Mutating a nanobody against Neisseria LgtD

LgtD is a glycosyltransferase from Neisseria, and the sequence used here may be just one domain of it. The site of interest runs across a strand, its neighboring loops and two helices, with hydrophobic side chains bordered by charged ones.

Target sequence: MQPLVSVLICAYNVEKYFAQSLSAVVGQTWRNLDILIVDDGSTDGTPAIARRFQEQDGRIRIISNPRNLGFIASLNIGLDELAKSGGGGGIYCAHRCRRYCLPRLD

Starting nanobody: QWQLVESGGGLVQAGGSLRLSCTASGFTFSDNRMGWYRQTAGNEREWVAFITVKGLKIYADSVKGRFTISRDNAKNTVYLQMNSLKPEDTAVYYCATQQTRRPIEMSWGQGTPVTVSS

Here is the predicted structure of the unmutated complex.
Amino acid sequence: MQPLVSVLICAYNVEKYFAQSLSAVVGQTWRNLDILIVDDGSTDGTPAIARRFQEQDGRIRIISNPRNLGFIASLNIGLDELAKSGGGGGIYCAHRCRRYCLPRLD
Amino acid sequence: QWQLVESGGGLVQAGGSLRLSCTASGFTFSDNRMGWYRQTAGNEREWVAFITVKGLKIYADSVKGRFTISRDNAKNTVYLQMNSLKPEDTAVYYCATQQTRRPIEMSWGQGTPVTVSS
């Protein structure tokens, strides 16, 4: 039985790379994932890509910022949402999106 | 069911002030970011402000410096203090929160109308 691992993904205008990044996350051999995407008010195809993956994978949740607020704000918004779950499992920040660099959390 | 009820709207002269309130029920208010939106006839709803769980406040450029969002978690209430009102601020104002366990889905109140006369 795998403990739950949370994956926080902050995205802004990454349509060129986002599908590849999400495919890597959803294809992980560790299957018990809570995948939280924070879309930071993207103006390109990034939000549509996120929704397409969510339609095919129930582990994906999406927060949409009303405009670009910046990485730190998006990170804090995502961490606040993950804190609702209480304890259990690690938190991993995926940093394959070129626009943002996320710290790894265990 | 998540429920949001706005109040405090009305008719006000340009340059005046109003304070809108939105009381929430059916969910843990303190764990959710809250926002205000507004809508004029024939247009999509426009984001006005939101407040995060930890109290970070963010505004649309059109209202920055004139509007203040705040929350009182003990009362399950979010507020919008609207100062220096302009006729362009006339709209139906909605409070909202976002449910994150489904495809992007907003929970809305019924709206409270605000009319700013010249």

Residues are numbered sequentially along each chain, not by an antibody scheme. All structures and binding effects here are computed rather than measured, and may be mistaken.

At the start, the binder's CDR1 meets target Lys84, CDR2 covers target Ile77 and Asp80, and CDR3 lies along the target strand from Arg61 to Ser64. The binder's framework reaches target Pro66 and Arg67. Each trial makes two mutations in the best design so far and is compared with it.

Trial 1 makes R33W and K54H, and the variant is predicted to be a far worse binder than the start. Beforehand, binder Arg33 grazes target Ile63 and binder Lys54 forms a salt bridge with target Asp80. The mutations remove positive charge and add rings, but the variant cannot be placed reliably, so its contacts are unknown.

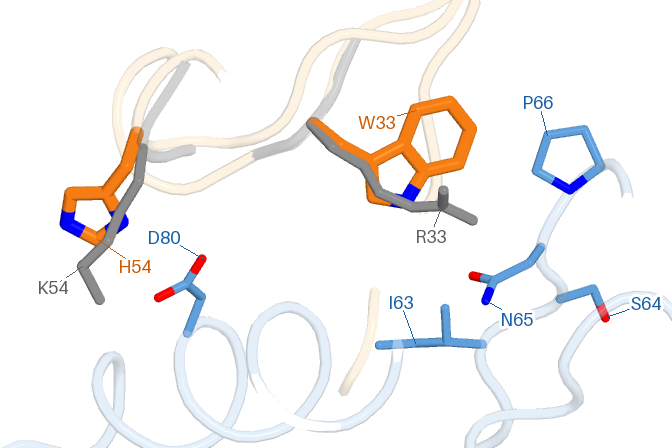
K54H and R33W on the earlier pose, with old side chains gray, new ones orange, and target residues, including Ile63 and Asp80, blue. Throughout, dashed lines are the polar contacts of just the one model drawn; a bond that most other predictions lack is treated as absent in the text.

For T52W and Q98M in trial 2, the model expects binding to fall sharply. Binder Thr52 had rested against target Ile77, and binder Gln98 had hydrogen bonded to the backbone of target Ser64. No dependable pose emerges. Tryptophan may be too bulky here, and methionine cannot reproduce glutamine's bond.

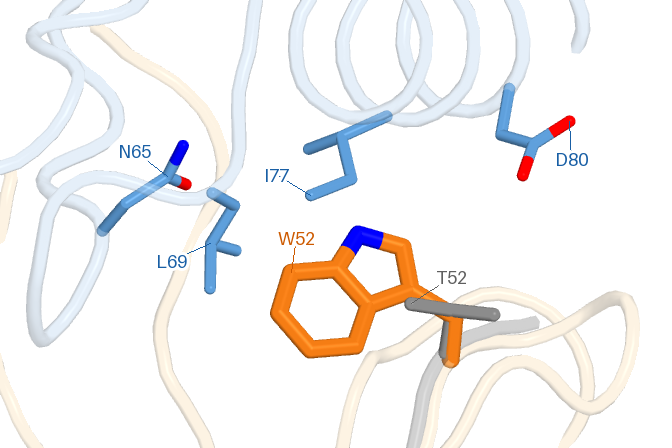
T52W on the earlier pose, near target Leu69, Ile77 and Asp80.

Trial 3, R33Y with P103Q, probably impairs binding severely, according to the prediction. Binder Arg33 and Pro103 only brush target Ile63 and Gln54, respectively, and the variant's placement is uncertain. Such light contacts do not explain the loss.

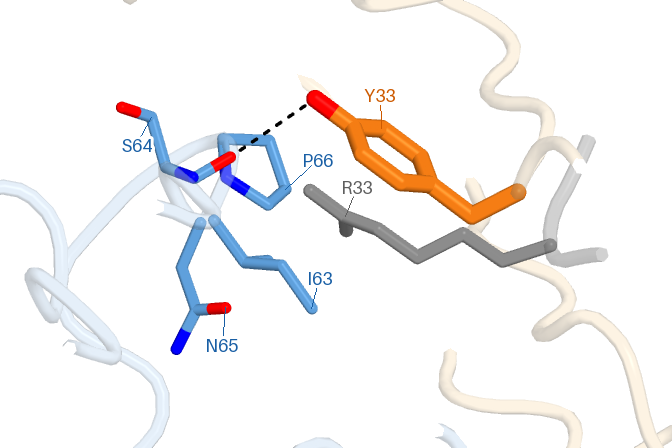
R33Y beside target Ile63 through Pro66.

In trial 4, the N32Q and Q98W variant is a much worse predicted binder than the start. Binder Asn32 had hydrogen bonded to target Lys84, and binder Gln98 to target Ser64. Larger side chains may spoil that geometry, though there is no trustworthy pose to check.

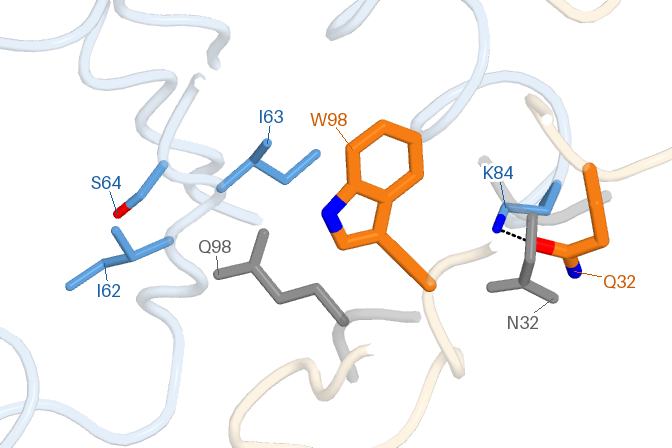
Q98W and N32Q with target Ile62, Ile63, Ser64 and Lys84.

For D31I and L56F in trial 5, binding is expected to rise. Binder Ile31 keeps the aspartate's backbone hydrogen bond and packing with target Lys84. Where binder Leu56 hardly reached target Ala73, phenylalanine lies against target Ala73, Asn76 and Ile77. The broad ring plausibly covers this largely hydrophobic patch better, although its effect is not isolated. Elsewhere, binder Thr52 gains a hydrogen bond to target Asp80, while several polar contacts go, including the salt bridge from binder Lys54. Both mutations carry forward.

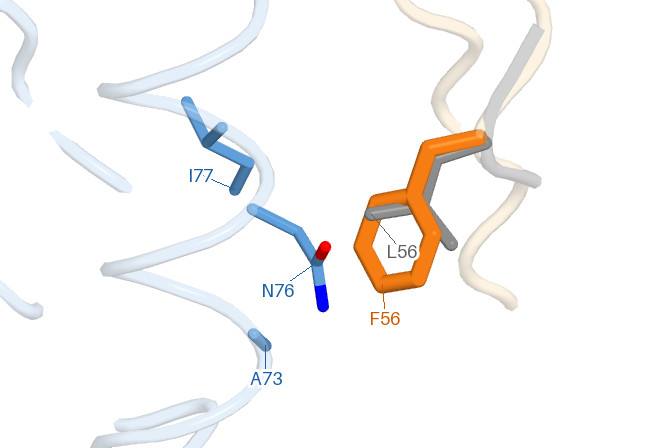
L56F with target Ala73, Asn76 and Ile77, the old binder overlaid on the new pose.

Trial 6, I31D with Q98S, is likely to impair modelled binding greatly. Binder position 31, against target Lys84, returns to its starting residue, and serine may be too short to reach target Ser64 as binder Gln98 did. The variant finds no convincing position on the target.

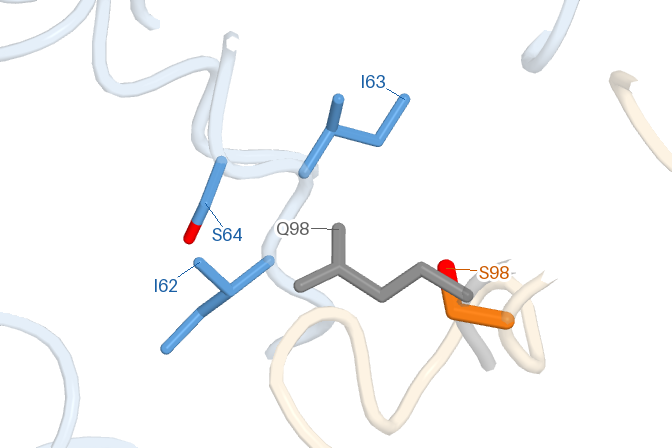
Q98S on the earlier pose, beside target Ile62, Ile63 and Ser64.

Trial 7's variant, V53T with T100V, is predicted to bind worse than the best design so far. Binder Thr53 adds a hydrogen bond to target Asp80, but binder Thr52 loses its own. Binder Thr100 had lain against target Arg61 and Ile62, its backbone bonding to target Gln54 and Ile62, whereas valine only leans on target Glu81. Losing that hold on the strand may outweigh the new bond.

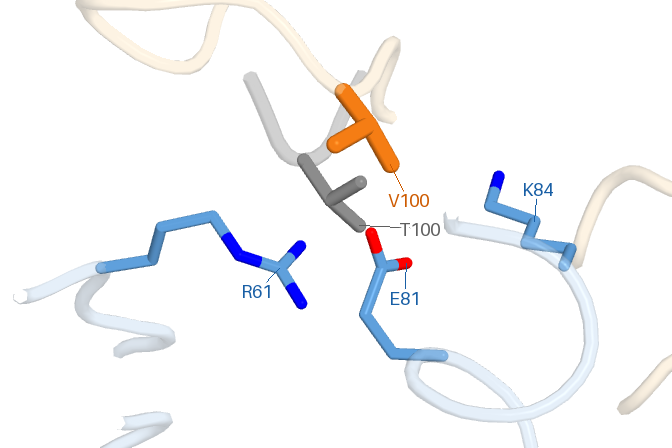
T100V with target Arg61, Glu81 and Lys84, the old binder overlaid on the new pose.

With I31W and R33F in trial 8, the model expects binding to drop steeply. Binder Ile31 had sat against target Lys84, and binder Arg33 against target Ile63. Rigid aromatic rings may fit poorly in these places, but the complex is too uncertain to tell.

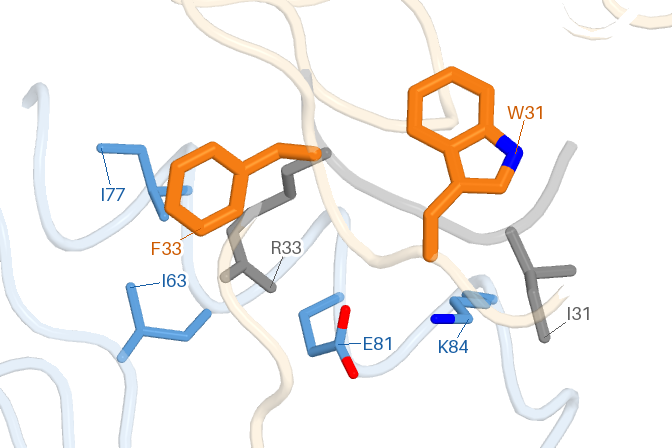
R33F and I31W among target Ile63, Ile77, Glu81 and Lys84.

Trial 9 pairs R33M with Q98Y and is predicted to impair binding badly. It changes the binder residues touching target Ile63 and bonding to target Ser64, and no reliable arrangement results. Methionine is long and flexible like arginine but uncharged, and tyrosine is bulkier than glutamine, so either could be responsible.

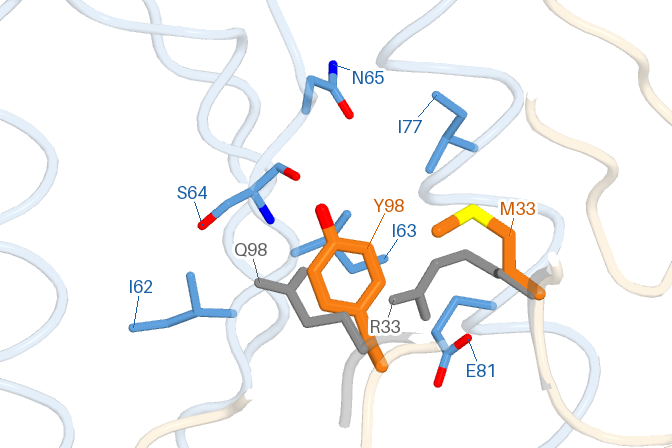
Q98Y and R33M on the earlier pose, near target Ile63, Ser64 and Glu81.

In trial 10, R33Y and F56M give a worse computed binder than the best design so far. Binder Tyr33 keeps the contact with target Ile63 and adds a hydrogen bond to the backbone of target Ser64. Binder Met56 still meets target Asn76 and Ile77 but misses Ala73, and binder Val53 loses its backbone bond to target Asp80. The looser CDR2 fit may cost more than tyrosine supplies.

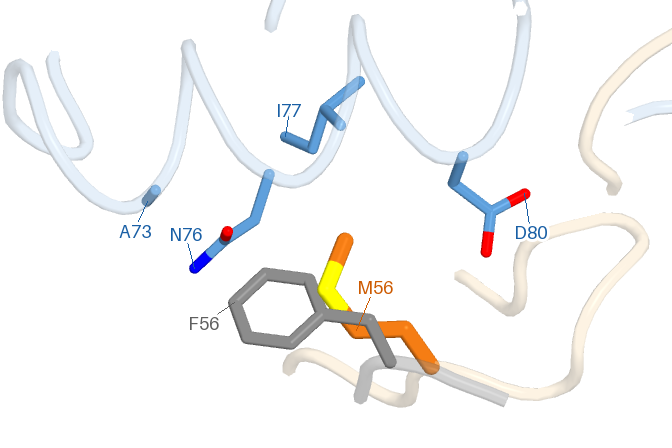
F56M facing target Ala73, Asn76, Ile77 and Asp80.

For I31Q and Q99Y in trial 11, binding is expected to fall. Binder Gln31 retains the backbone bond to target Lys84 but loses isoleucine's packing there. Binder Tyr99, like the glutamine before it, only skims target Ile62, and binder Arg33 comes off target Ile63. The new ring seems to offer nothing in return for the lost packing.

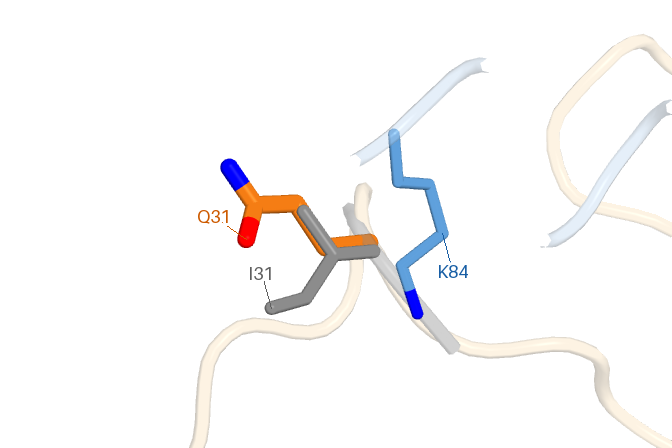
I31Q next to target Lys84.

Trial 12, K54H with Q99S, probably improves binding, going by the model. Binder Lys54 had touched target Asp80 and bonded to it through the main chain. Histidine keeps those contacts, adds hydrogen bonds to that aspartate's side chain and backbone, and settles against target Ala83 and Lys84. A compact polar ring appears to suit this helix. Binder Ser99 remains marginal at target Ile62, but may also matter, since binder Gln98 loses its bond to target Ser64 and binder Ile104 leaves target Ile62. Both mutations are kept.

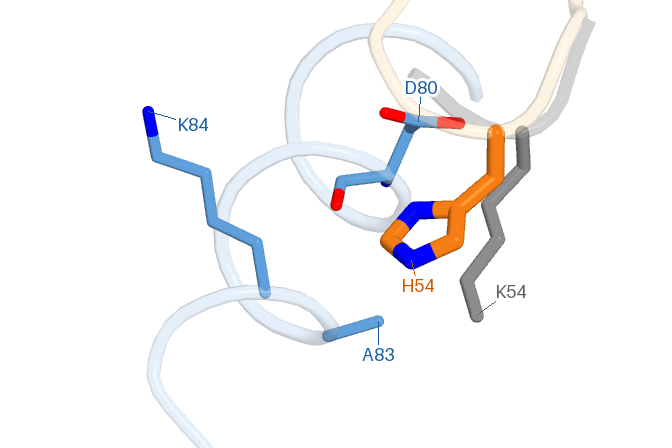
K54H with target Asp80, Ala83 and Lys84.

The R33Y and R102D variant of trial 13 is predicted to bind far worse than the best design so far. By now binder Arg33 touches target Ile63 and forms a salt bridge with target Glu81, while binder Arg102 lies along target Gln54 and Glu55. The variant has no credible pose. Removing positive charge and adding an acid near these glutamates is a plausible cause.

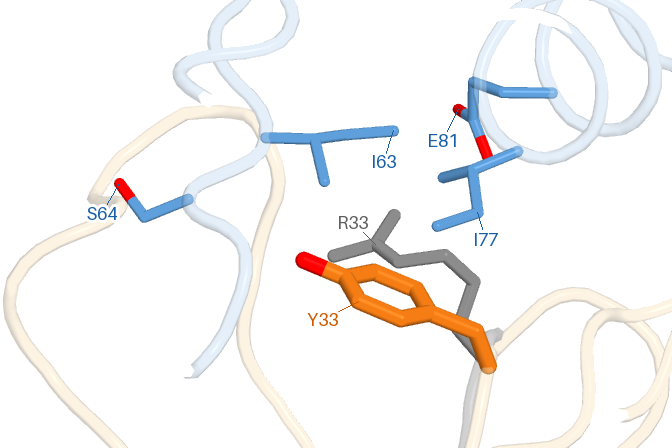
R33Y among target Ile63, Ser64, Ile77 and Glu81.

For H54R and T100E in trial 14, the model expects a large fall in binding. Binder Arg54 forms a salt bridge with target Asp80 but gives up histidine's side-chain hydrogen bonds and its contact with target Lys84. Binder Glu100 keeps threonine's backbone bonds and gains a salt bridge with target Arg61, yet sits close to target Glu81. That repulsion and the lost histidine contacts may outweigh the new charge pairs.

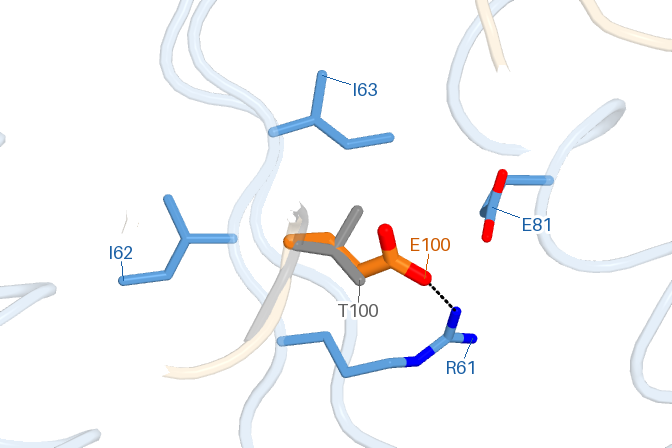
T100E with target Arg61, Ile62, Ile63 and Glu81.

Trial 15, F56M with R101Q, is computed to impair binding heavily. It removes the binder's ring from target Ala73, Asn76 and Ile77. It also replaces binder Arg101, which bonds to the backbone of target Gly58 and rests against target Arg61 despite their like charges. Those contacts may be worth the repulsion, though the variant cannot be positioned with confidence.

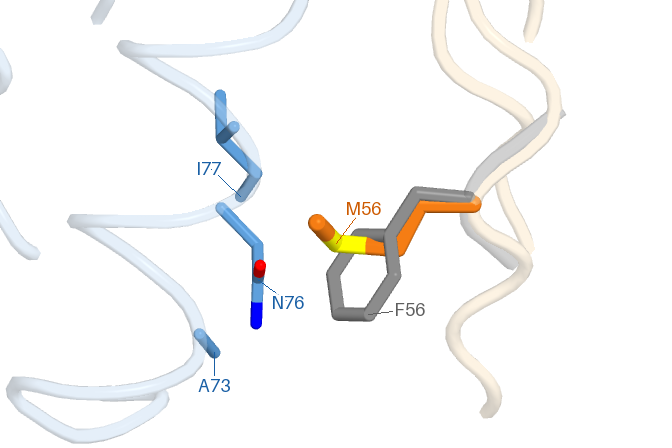
F56M on the earlier pose, by target Ala73, Asn76 and Ile77.

In trial 16, F56M and T100P make a far worse predicted binder than the best design so far. Again the binder's Phe56 ring goes, and no clear pose results. Binder Thr100 had paired backbone to backbone with target Ile62. Proline lacks an amide hydrogen and constrains the chain, so it could disrupt this pairing.

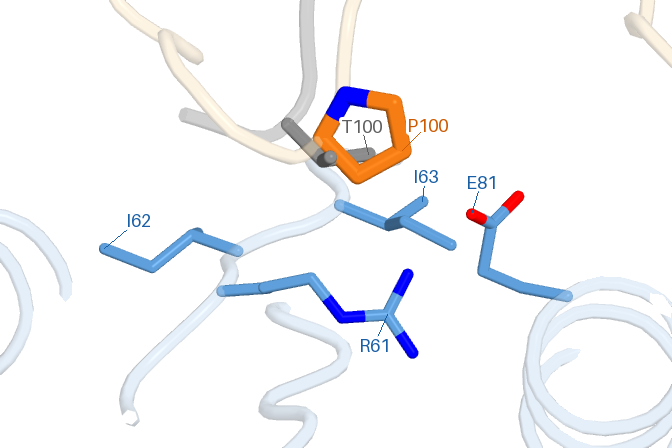
T100P beside target Arg61, Ile62, Ile63 and Glu81.

For H54K and F56M in trial 17, the model expects binding to hold about level. Binder Lys54 stays against target Asp80 and Ala83 without histidine's extra hydrogen bonds, and binder Met56 keeps target Asn76 and Ile77 but not Ala73. The contacts do not explain why this costs so little. The result does suggest that the partners of F56M drove the losses in trials 15 and 16. Neither mutation is kept.

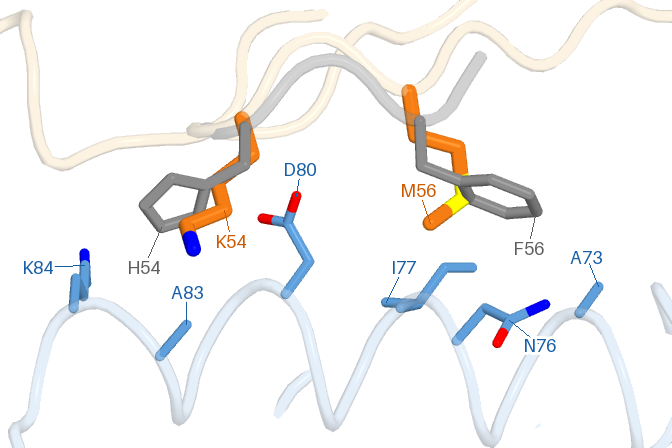
H54K and F56M with target Asn76, Ile77, Asp80 and Ala83.

Trial 18, I31D with K57P, is predicted to improve binding. Binder Asp31 keeps the backbone bond to target Lys84 without isoleucine's packing, and binder position 57 makes no lasting target contact before or after. Binder Ile104 picks up target Arg51, while binder Arg33 leaves target Ile63 and Glu81, and binder Phe56 leaves target Ala73. These changes do not readily explain the gain, though proline may stiffen CDR2 in a useful shape. Both mutations carry forward.

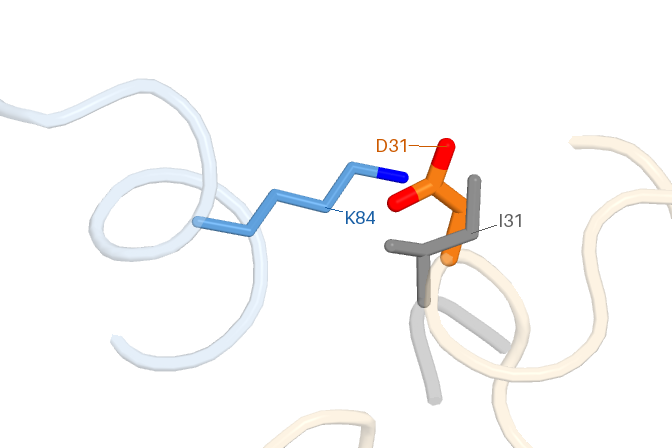
I31D next to target Lys84.

Trial 19's variant, F50I with R101P, is a worse predicted binder than the best design so far. Binder Phe50 had nestled against target Pro66, Leu69 and Ile77, and binder Arg101 had engaged target Gly58 and Arg61. The nanobody now sits differently, with its Ile50 on target Leu75 and Leu79 and its Pro101 just grazing target Asp80. One or both original residues likely help set the orientation.

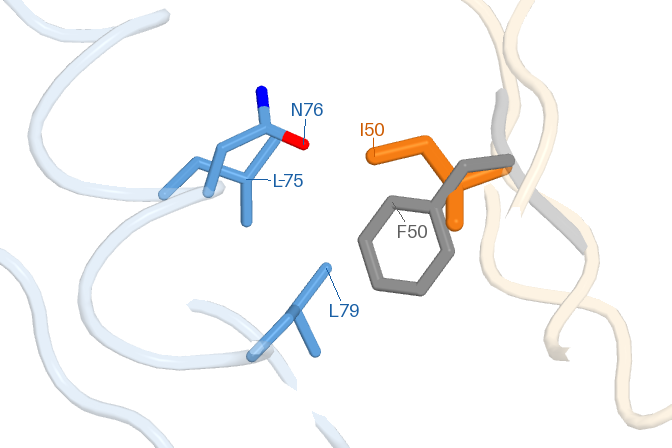
F50I with target Leu75, Asn76 and Leu79, the old binder overlaid on the new pose.

The best of the series is the trial 18 design, which carries K54H, L56F, K57P and Q99S, with position 31 back at aspartate. It is predicted to bind far better than the start, and its modelled interface is moderately confident.

Final sequence: QWQLVESGGGLVQAGGSLRLSCTASGFTFSDNRMGWYRQTAGNEREWVAFITVHGFPIYADSVKGRFTISRDNAKNTVYLQMNSLKPEDTAVYYCATQSTRRPIEMSWGQGTPVTVSS

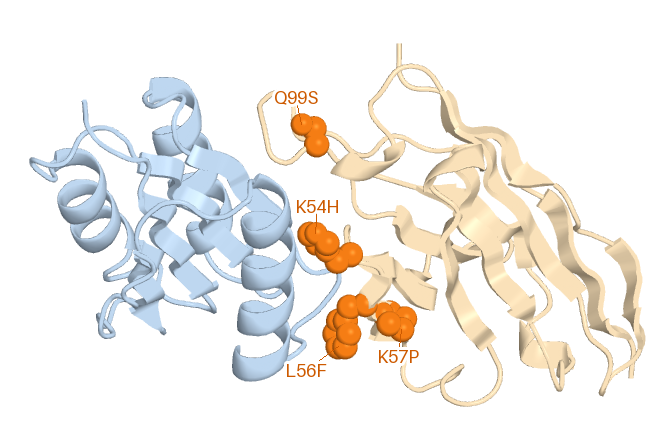
The final complex, with the target pale blue, the binder pale orange, and side chains that differ from the start as orange spheres.

The predictions favor a binder that holds both the helix around target Asp80 and the strand around target Ile62. At the helix, they favor hydrogen bonds from binder Thr52, the Val53 backbone and His54, although lysine at 54 does about as well in one pairing. Binder Asp31 adds a backbone bond to target Lys84. Hydrophobic binder Trp47, Phe50 and Ile58 cover target Pro66, Leu69 and Ile77, while binder Asp61 pairs with target Arg67. Binder Phe56, Pro57 and Ser99 each arrive in a favored pair, but none is tested alone or makes a steady contact in the final interface.

At the strand, the predictions favor threonine at binder position 100, its backbone paired with target Ile62. Arginines at binder positions 101 and 102 reach target Gly58, Arg61, Gln54 and Glu55, and binder Ile104 meets target Arg51.

They disfavor variants with valine, glutamate or proline at binder position 100, tryptophan at 52 or isoleucine at 50. Every variant replacing binder Arg33, Gln98, Arg101 or Arg102 also fares worse, even though the first two lack steady contacts in the final complex. Since all mutations come in pairs, these cautions apply most firmly to the combinations tried.